Student: How does a binder grip a surface where greasy side chains sit among polar groups? The target is a BRCT domain-containing protein from Bacillaceae, and the binder is a nanobody, each numbered sequentially along its chain.

Target: MKENHSIAGKNFVITGRLSKTRREVASEIIANGGNMMGAVTAKTDYLIIGQRFGNTKTSAAFRHGTYTITEDELYKMIEKEY

Starting nanobody: QVQLQESGGGSVQAGGSLRLSCVASGSTSGILSTDWYRQAPGKQRELVAGINYLGYTYYGDFVKGRFTISRDNAKNTVYLQMDSLKPEDTAVYYCAALTLLPTRRLTFYWGHGTQVTVSS

A model of the two together, with the target as the first chain:
Amino acid sequence: MKENHSIAGKNFVITGRLSKTRREVASEIIANGGNMMGAVTAKTDYLIIGQRFGNTKTSAAFRHGTYTITEDELYKMIEKEY
Amino acid sequence: QVQLQESGGGSVQAGGSLRLSCVASGSTSGILSTDWYRQAPGKQRELVAGINYLGYTYYGDFVKGRFTISRDNAKNTVYLQMDSLKPEDTAVYYCAALTLLPTRRLTFYWGHGTQVTVSS
Repeated sequence: MKENHSIAGKNFVITGRLSKTRREVASEIIANGGNMMGAVTAKTDYLIIGQRFGNTKTSAAFRHGTYTITEDELYKMIEKEY
Repeated sequence: QVQLQESGGGSVQAGGSLRLSCVASGSTSGILSTDWYRQAPGKQRELVAGINYLGYTYYGDFVKGRFTISRDNAKNTVYLQMDSLKPEDTAVYYCAALTLLPTRRLTFYWGHGTQVTVSS
């Protein structure tokens, strides 16, 4: 069984409110072999932006060069691997 | 590229009001948020207020309801209404646009700043 190449081994941070709960999104990322982090660091691969995001995690993502994606883009990544 | 132009700075007495404007031009479609920062001499630049592309607003703790950020999308302009000004608000105020590049990396574009001076 092939792992989800876009997700597996990658570190994710969520900022703002998503359409699904953080728990639901985290579960789907973990089920595809990804990892959840609470803050953006140099080890973070993706920042997922929702609504009502402020500047804390986005500023950190700028400083670290973190890729930034939307919830819809995340679910396209989950779908594509295979 | 995004260019930002601030206006509306100046000198006022304590308790007064000012309205700052930030006009964005250039490739503005990638802007995720527009923020106001300030920097007083010898201090680090600090967030004053911001508004994201969905209309969510956020403020630095020191603002305590005295400032209001708003946006006019038709004019590509973000406003900072500053009321009940204190001498401690004296600083250069910068407009900054947090922008998502096609590479999915974030960058800031900065205006040149506008001076706000509040005298007692």

Tutor: It has to cover the nonpolar parts without stranding polar groups away from water. At the start, the binder's CDR2 lies along the target's Q51 to N55 stretch, and its framework Y37 and L47 meet the target's N55. CDR3 covers the target's helical T58, A61 and F62 and runs alongside G65 to T68. All structures and outcomes here come from a prediction model, so real binding may differ.

Student: The first step makes two swaps in CDR3, R105K and F108Y. What happens?

Tutor: The design ranks higher, and both swaps are kept. Lysine does what arginine did, hydrogen bonding to the target's G65 backbone and packing against G65 and Y67. Tyrosine stays against the target's F62 and adds a hydrogen bond to N55, as does the binder's D35. Those bonds may explain the gain, though neither swap is tested alone.

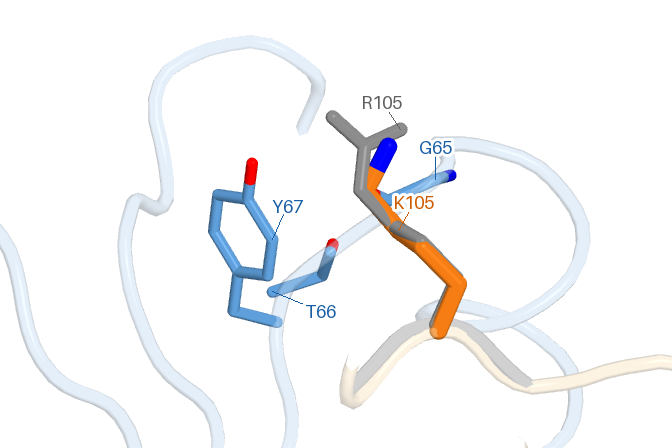
R105K beside the target's G65, T66 and Y67, with the old side chain gray, the new one orange and target residues blue. Dashes in these pictures mark polar contacts in a single prediction; only those that persist from model to model count as bonds in the text.

Student: What about L32A in CDR1 with T103L in CDR3?

Tutor: That pair ranks far lower than the best design so far. The binder's L32 packs against the target's I49 and F53, while T103 only grazes Y67. The variant has no dependable pose to inspect, but alanine is plausibly too short to cover that nonpolar patch.

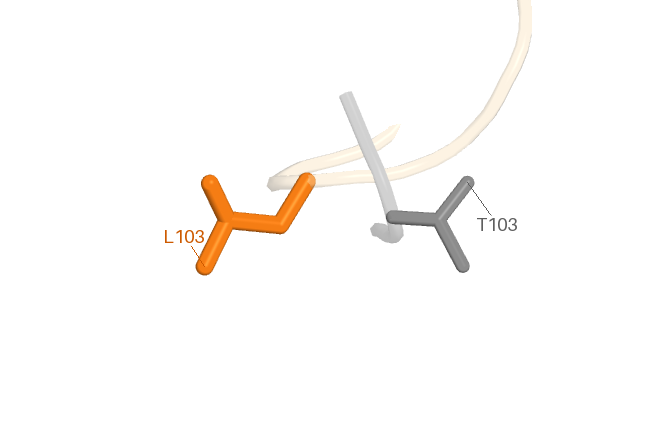
T103L overlaid on the earlier pose, with no target residue near enough to draw.

Student: And N52P in CDR2 with L100V in CDR3?

Tutor: They are predicted to be very harmful. Proline still touches the target's F53 but cannot donate asparagine's hydrogen bond to its backbone, and the shorter valine hardly reaches the target's T68. Although the binder's R104 gains a backbone bond to T68, its L32 leaves I49, and D35 and Y37 lose their bonds to N55.

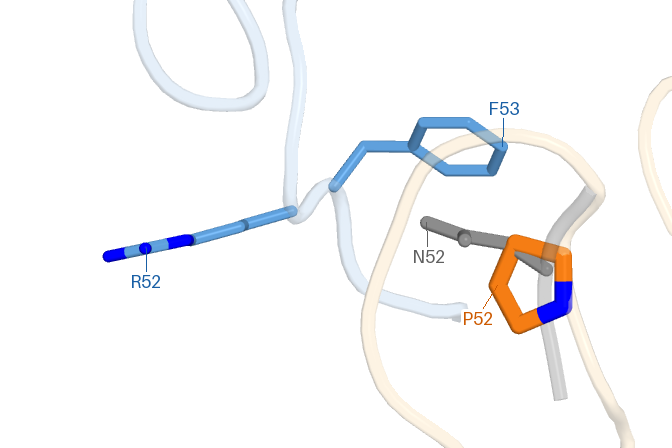
N52P with the target's R52 and F53.

Student: Suppose CDR3 takes L98G and L100I.

Tutor: The design ranks much lower. These leucines rest on the target's T58 and T68, respectively, and the variant cannot be placed with confidence. Glycine removes a side chain and isoleucine branches closer to the backbone, so either could spoil the fit.

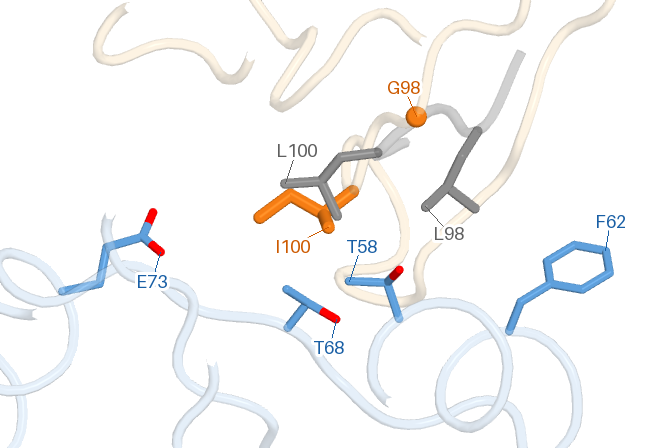
L98G and L100I with the target's T58, F62, T68 and E73.

Student: How do L32W and R104K fare?

Tutor: This step ranks lower. Tryptophan keeps leucine's contacts with the target's I49 and F53. In CDR3, lysine keeps the salt bridge to the target's E73 and the backbone-to-backbone bond with T68, but loses arginine's other bond to T68 and its packing on Y67. The binder's K105 and L106 also let go of the G65 backbone and A61, respectively, suggesting a less settled loop.

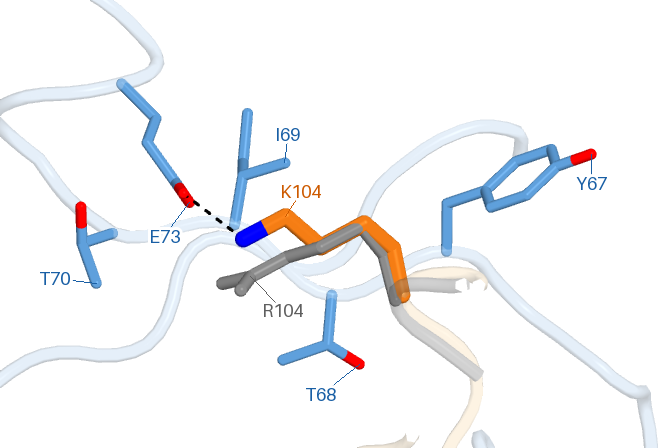
R104K with the target's Y67 to T70 and E73.

Student: What comes of N52T with L98F?

Tutor: The combination is predicted to be strongly harmful. No reliable pose shows what becomes of the binder's N52 bond to the target's F53 backbone, or of L98's packing on T58. A rigid phenyl ring may crowd leucine's space, but this step cannot separate the two swaps.

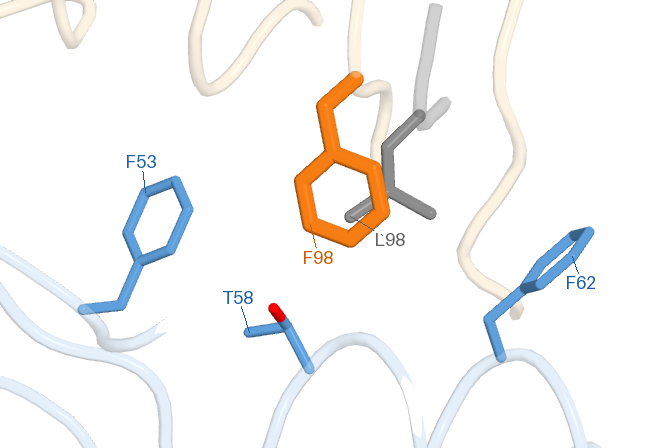
L98F with the target's F53, T58 and F62.

Student: And the CDR3 neighbours L106N and T107S?

Tutor: Together they rank far lower. The binder's L106 nestles among the target's T58, A61, F62 and T68, whereas asparagine packs only against F62 and hydrogen bonds to T68. Serine, like threonine, just brushes F62. The binder's L32 also leaves I49, and Y108 loses its bond to N55. One new polar bond seems poor compensation for so much nonpolar packing.

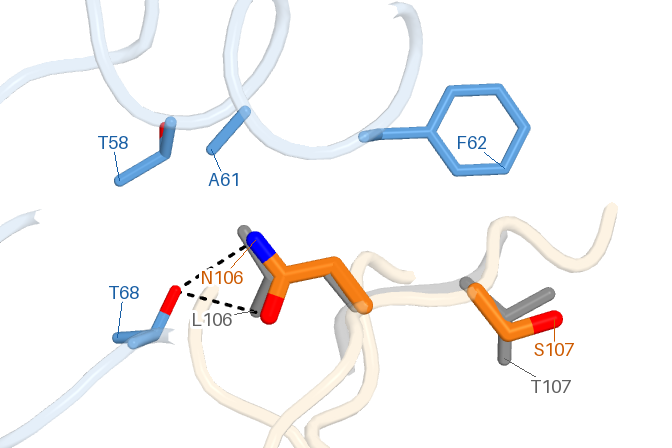
L106N and T107S with the target's T58, A61, F62 and T68.

Student: What if CDR2 takes N52A and L54M?

Tutor: The result ranks lower. Alanine touches the target's F53 without bonding to its backbone, and methionine only skims Q51, where leucine packed. The binder's L32 contact with I49 goes too, along with the D35 and Y37 bonds to N55, so the disturbance appears to spread beyond CDR2.

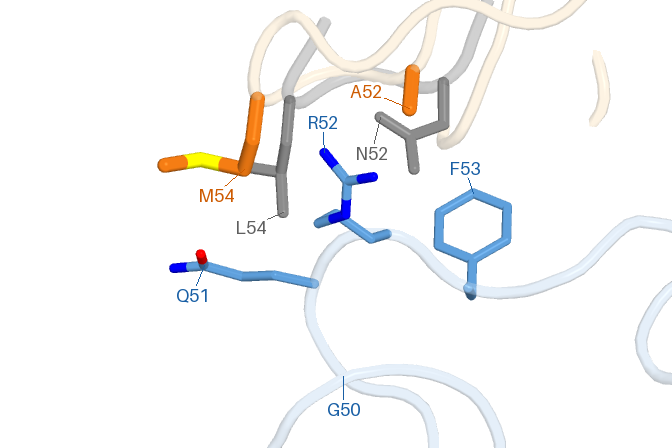
N52A and L54M with the target's G50 to F53.

Student: How about L32G with L98F?

Tutor: That ranks much lower, and the placement is too uncertain to read. Glycine has no side chain to offer the target's I49 and F53, while phenylalanine puts extra bulk where leucine met T58. Either could be responsible.

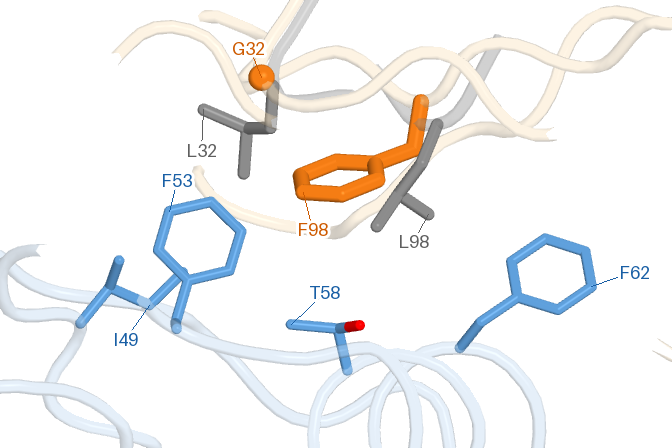
L32G and L98F with the target's I49, F53, T58 and F62.

Student: What do Y58N in CDR2 and T107Q in CDR3 do?

Tutor: They are predicted to do considerable harm. The binder's Y58 lies against the target's G54 and N55, but asparagine finds no lasting contact. Glutamine stays at the fringe of the target's F62. The binder's Y56 gains a bond to Q51, yet D35 and L47 lose their hold on N55, and N52 its bond to F53. The tyrosine ring probably helps seat this face.

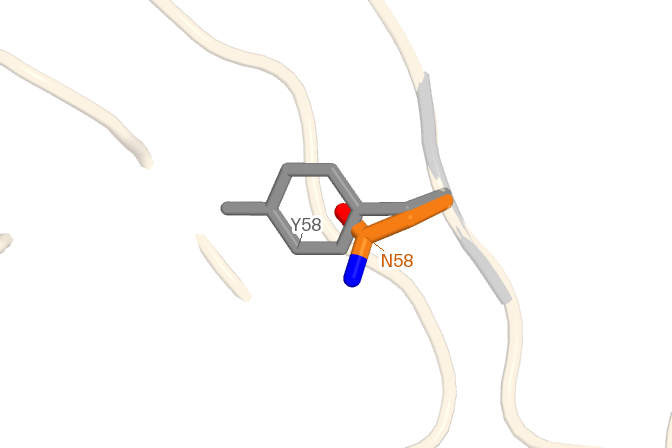
Y58N, with the old binder overlaid on the new pose and no target residue near enough to draw.

Student: And N52T with R104G?

Tutor: This pair ranks higher and becomes the best design so far. Threonine packs on the target's F53 without asparagine's hydrogen bond. Glycine keeps only the backbone-to-backbone bond with the target's T68, giving up arginine's other contacts, including the E73 salt bridge. The binder also loses L32 against I49, Y53 against F53 and the D35 bond to N55. These losses don't explain the gain, but they show that neither asparagine's bond nor the salt bridge is essential in the model. They also make L98F the likelier culprit in its earlier pairing with N52T.

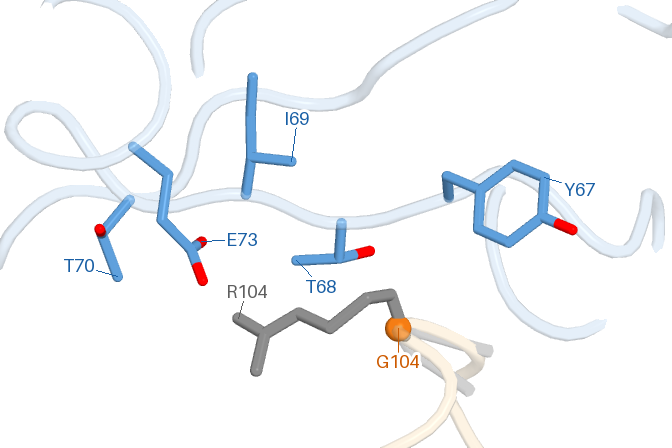
R104G with the target's Y67 to T70 and E73.

Student: From that design, what about Y56R in CDR2 with L100I?

Tutor: It ranks far lower, with no trustworthy pose. The binder's Y56 packs against the target's R52 and F53, so arginine would bring one positive charge near another. Repulsion is plausible, but L100I, at the contact with the target's T68, was also in an earlier low-ranking pair.

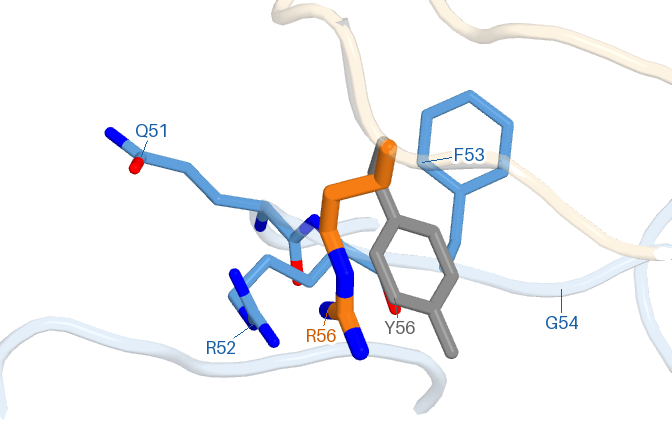
Y56R overlaid on the earlier pose, with the target's Q51 to G54.

Student: Suppose CDR3 takes T103I and L106V.

Tutor: Those swaps are predicted to be very harmful, and the binder's position becomes uncertain. Its T103 scarcely touches the target's Y67, whereas L106 spans T58, A61, F62 and T68. Valine is nonpolar but shorter, so leucine's reach may matter as well as its greasiness.

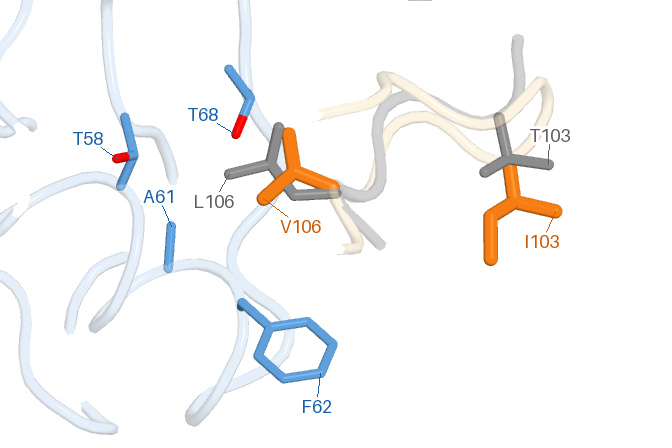
T103I and L106V with the target's T58, A61, F62 and T68.

Student: What does L54D do by itself?

Tutor: It is predicted to be helpful and is carried forward. Leucine packed only on the target's Q51. Aspartate keeps that contact, adds packing on R52 and hydrogen bonds to the R52 backbone, while the binder's Y53 returns to the target's F53. This single swap earns the credit. Its negative charge may also suit the nearby arginine, although no salt bridge appears.

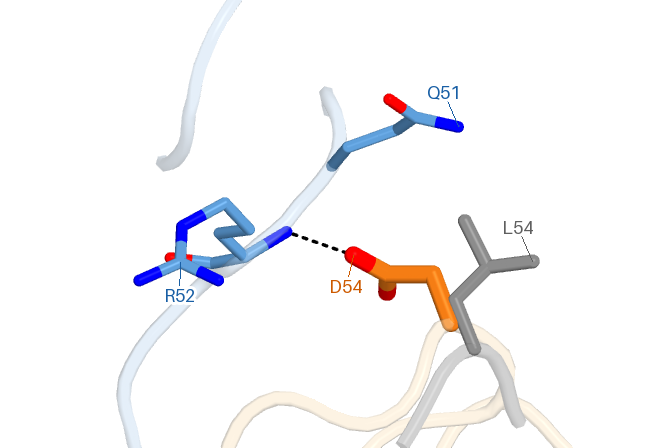
L54D with the target's Q51 and R52.

Student: And S33F in CDR1 with G104E?

Tutor: The design ranks much lower and lacks a convincing pose. The binder's small S33 sits against the target's F53, where a ring may not fit. G104 bonds to the target's T68 through its backbone, and glutamate there could be repelled by the target's E73. Both explanations are tentative.

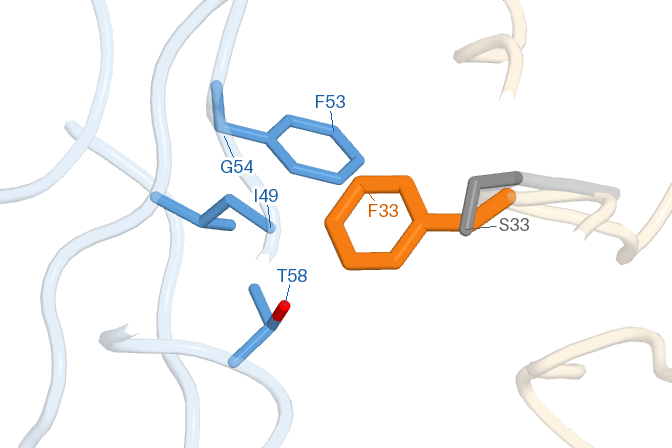
S33F overlaid on the earlier pose, with the target's I49, F53, G54 and T58.

Student: How do K105Y and L106F turn out?

Tutor: They rank far lower, leaving the binding arrangement unresolved. The binder's K105 lies along the target's G65 and Y67, and L106 fits among T58, A61, F62 and T68. Two adjacent rings may be too bulky for that stretch.

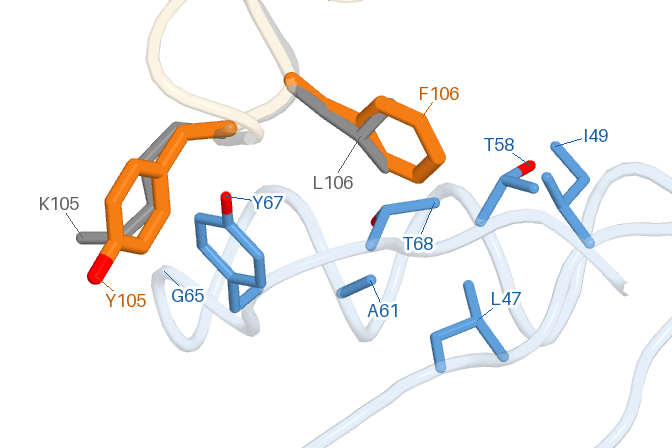
K105Y and L106F with the target's L47, I49, T58, A61, G65, Y67 and T68.

Student: What about S33I with Y56W?

Tutor: The prediction is that they are strongly harmful. Isoleucine keeps serine's contact with the target's F53 and adds N55, while tryptophan keeps R52 but loses F53. The binder's L32 regains I49, yet its Y37 and L47 come away from N55, and Y58 from G54. The added bulk seems to displace neighbouring contacts.

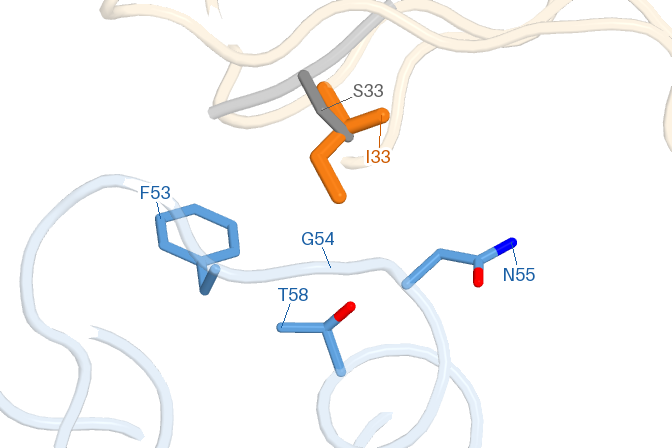
S33I with the target's F53, G54, N55 and T58.

Student: And D35P in CDR1 with Y108W?

Tutor: That step ranks much lower. The binder's D35 by now only grazes the target's N55, and proline makes no stable contact. Tryptophan meets the target's F62 as tyrosine did. However, the binder's S33 loses F53, and Y37 and L47 lose N55. Proline may distort the backbone, or the larger ring may shift the binder.

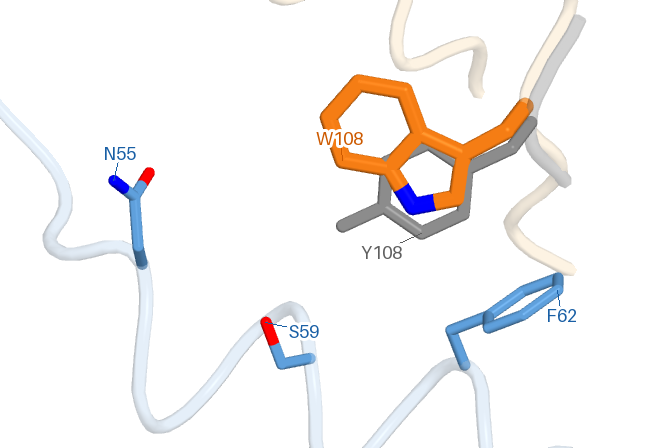
Y108W with the target's N55, S59 and F62.

Student: What happens with D54K?

Tutor: It ranks far lower. Lysine touches the target's Q51 but loses aspartate's packing on R52 and its bond to that backbone. Lysine's amine cannot accept a hydrogen bond, and its positive charge probably sits poorly beside arginine.

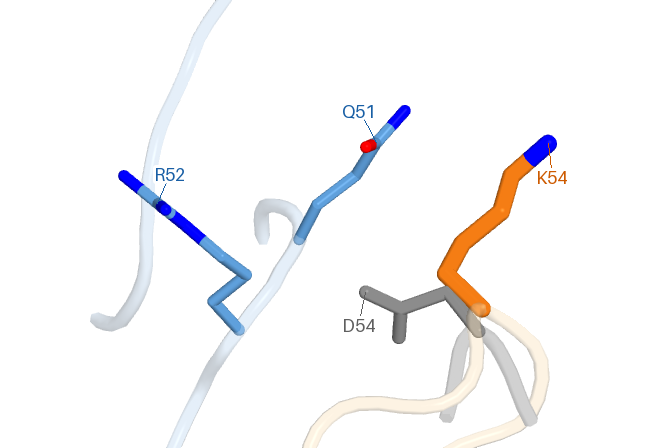
D54K with the target's Q51 and R52.

Student: Which design is best overall?

Tutor: The one carrying N52T, L54D, R104G, R105K and F108Y. It ranks far higher than the start, and its predicted interface is confident.

Final nanobody: QVQLQESGGGSVQAGGSLRLSCVASGSTSGILSTDWYRQAPGKQRELVAGITYDGYTYYGDFVKGRFTISRDNAKNTVYLQMDSLKPEDTAVYYCAALTLLPTGKLTYYWGHGTQVTVSS

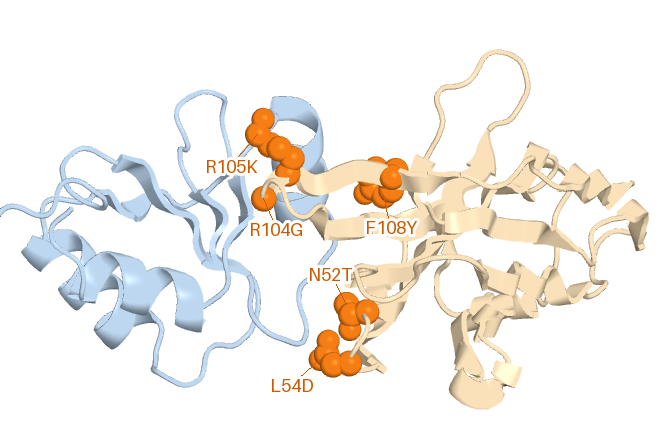
The final complex, with the target pale blue, the binder pale orange and the changed side chains as orange spheres.

Student: So what does this target want from a binder?

Tutor: The predictions favor close packing around the target's F53, supplied by the binder's L32, S33, T52, Y53 and Y56. They favor aspartate at binder position 54, beside the target's Q51 and R52, the clearest preference because single swaps test it. The target's N55 is held by a hydrogen bond from the binder's Y37 and by packing from L47 and Y58.

In CDR3, they favor leucines at 98, 100 and 106 against the target's helix and T68, with tyrosine at 108 against F62. Glycine at 104 is enough for the backbone bond to the target's T68, and lysine at 105 serves G65 and Y67.

They argue against lysine at binder position 54. More tentatively, since those swaps come in pairs, they disfavor shrinking L32, enlarging S33, replacing Y56 or Y58, putting proline at 35 or 52, and changing the size, branching or polarity of the leucines at 98, 100 and 106.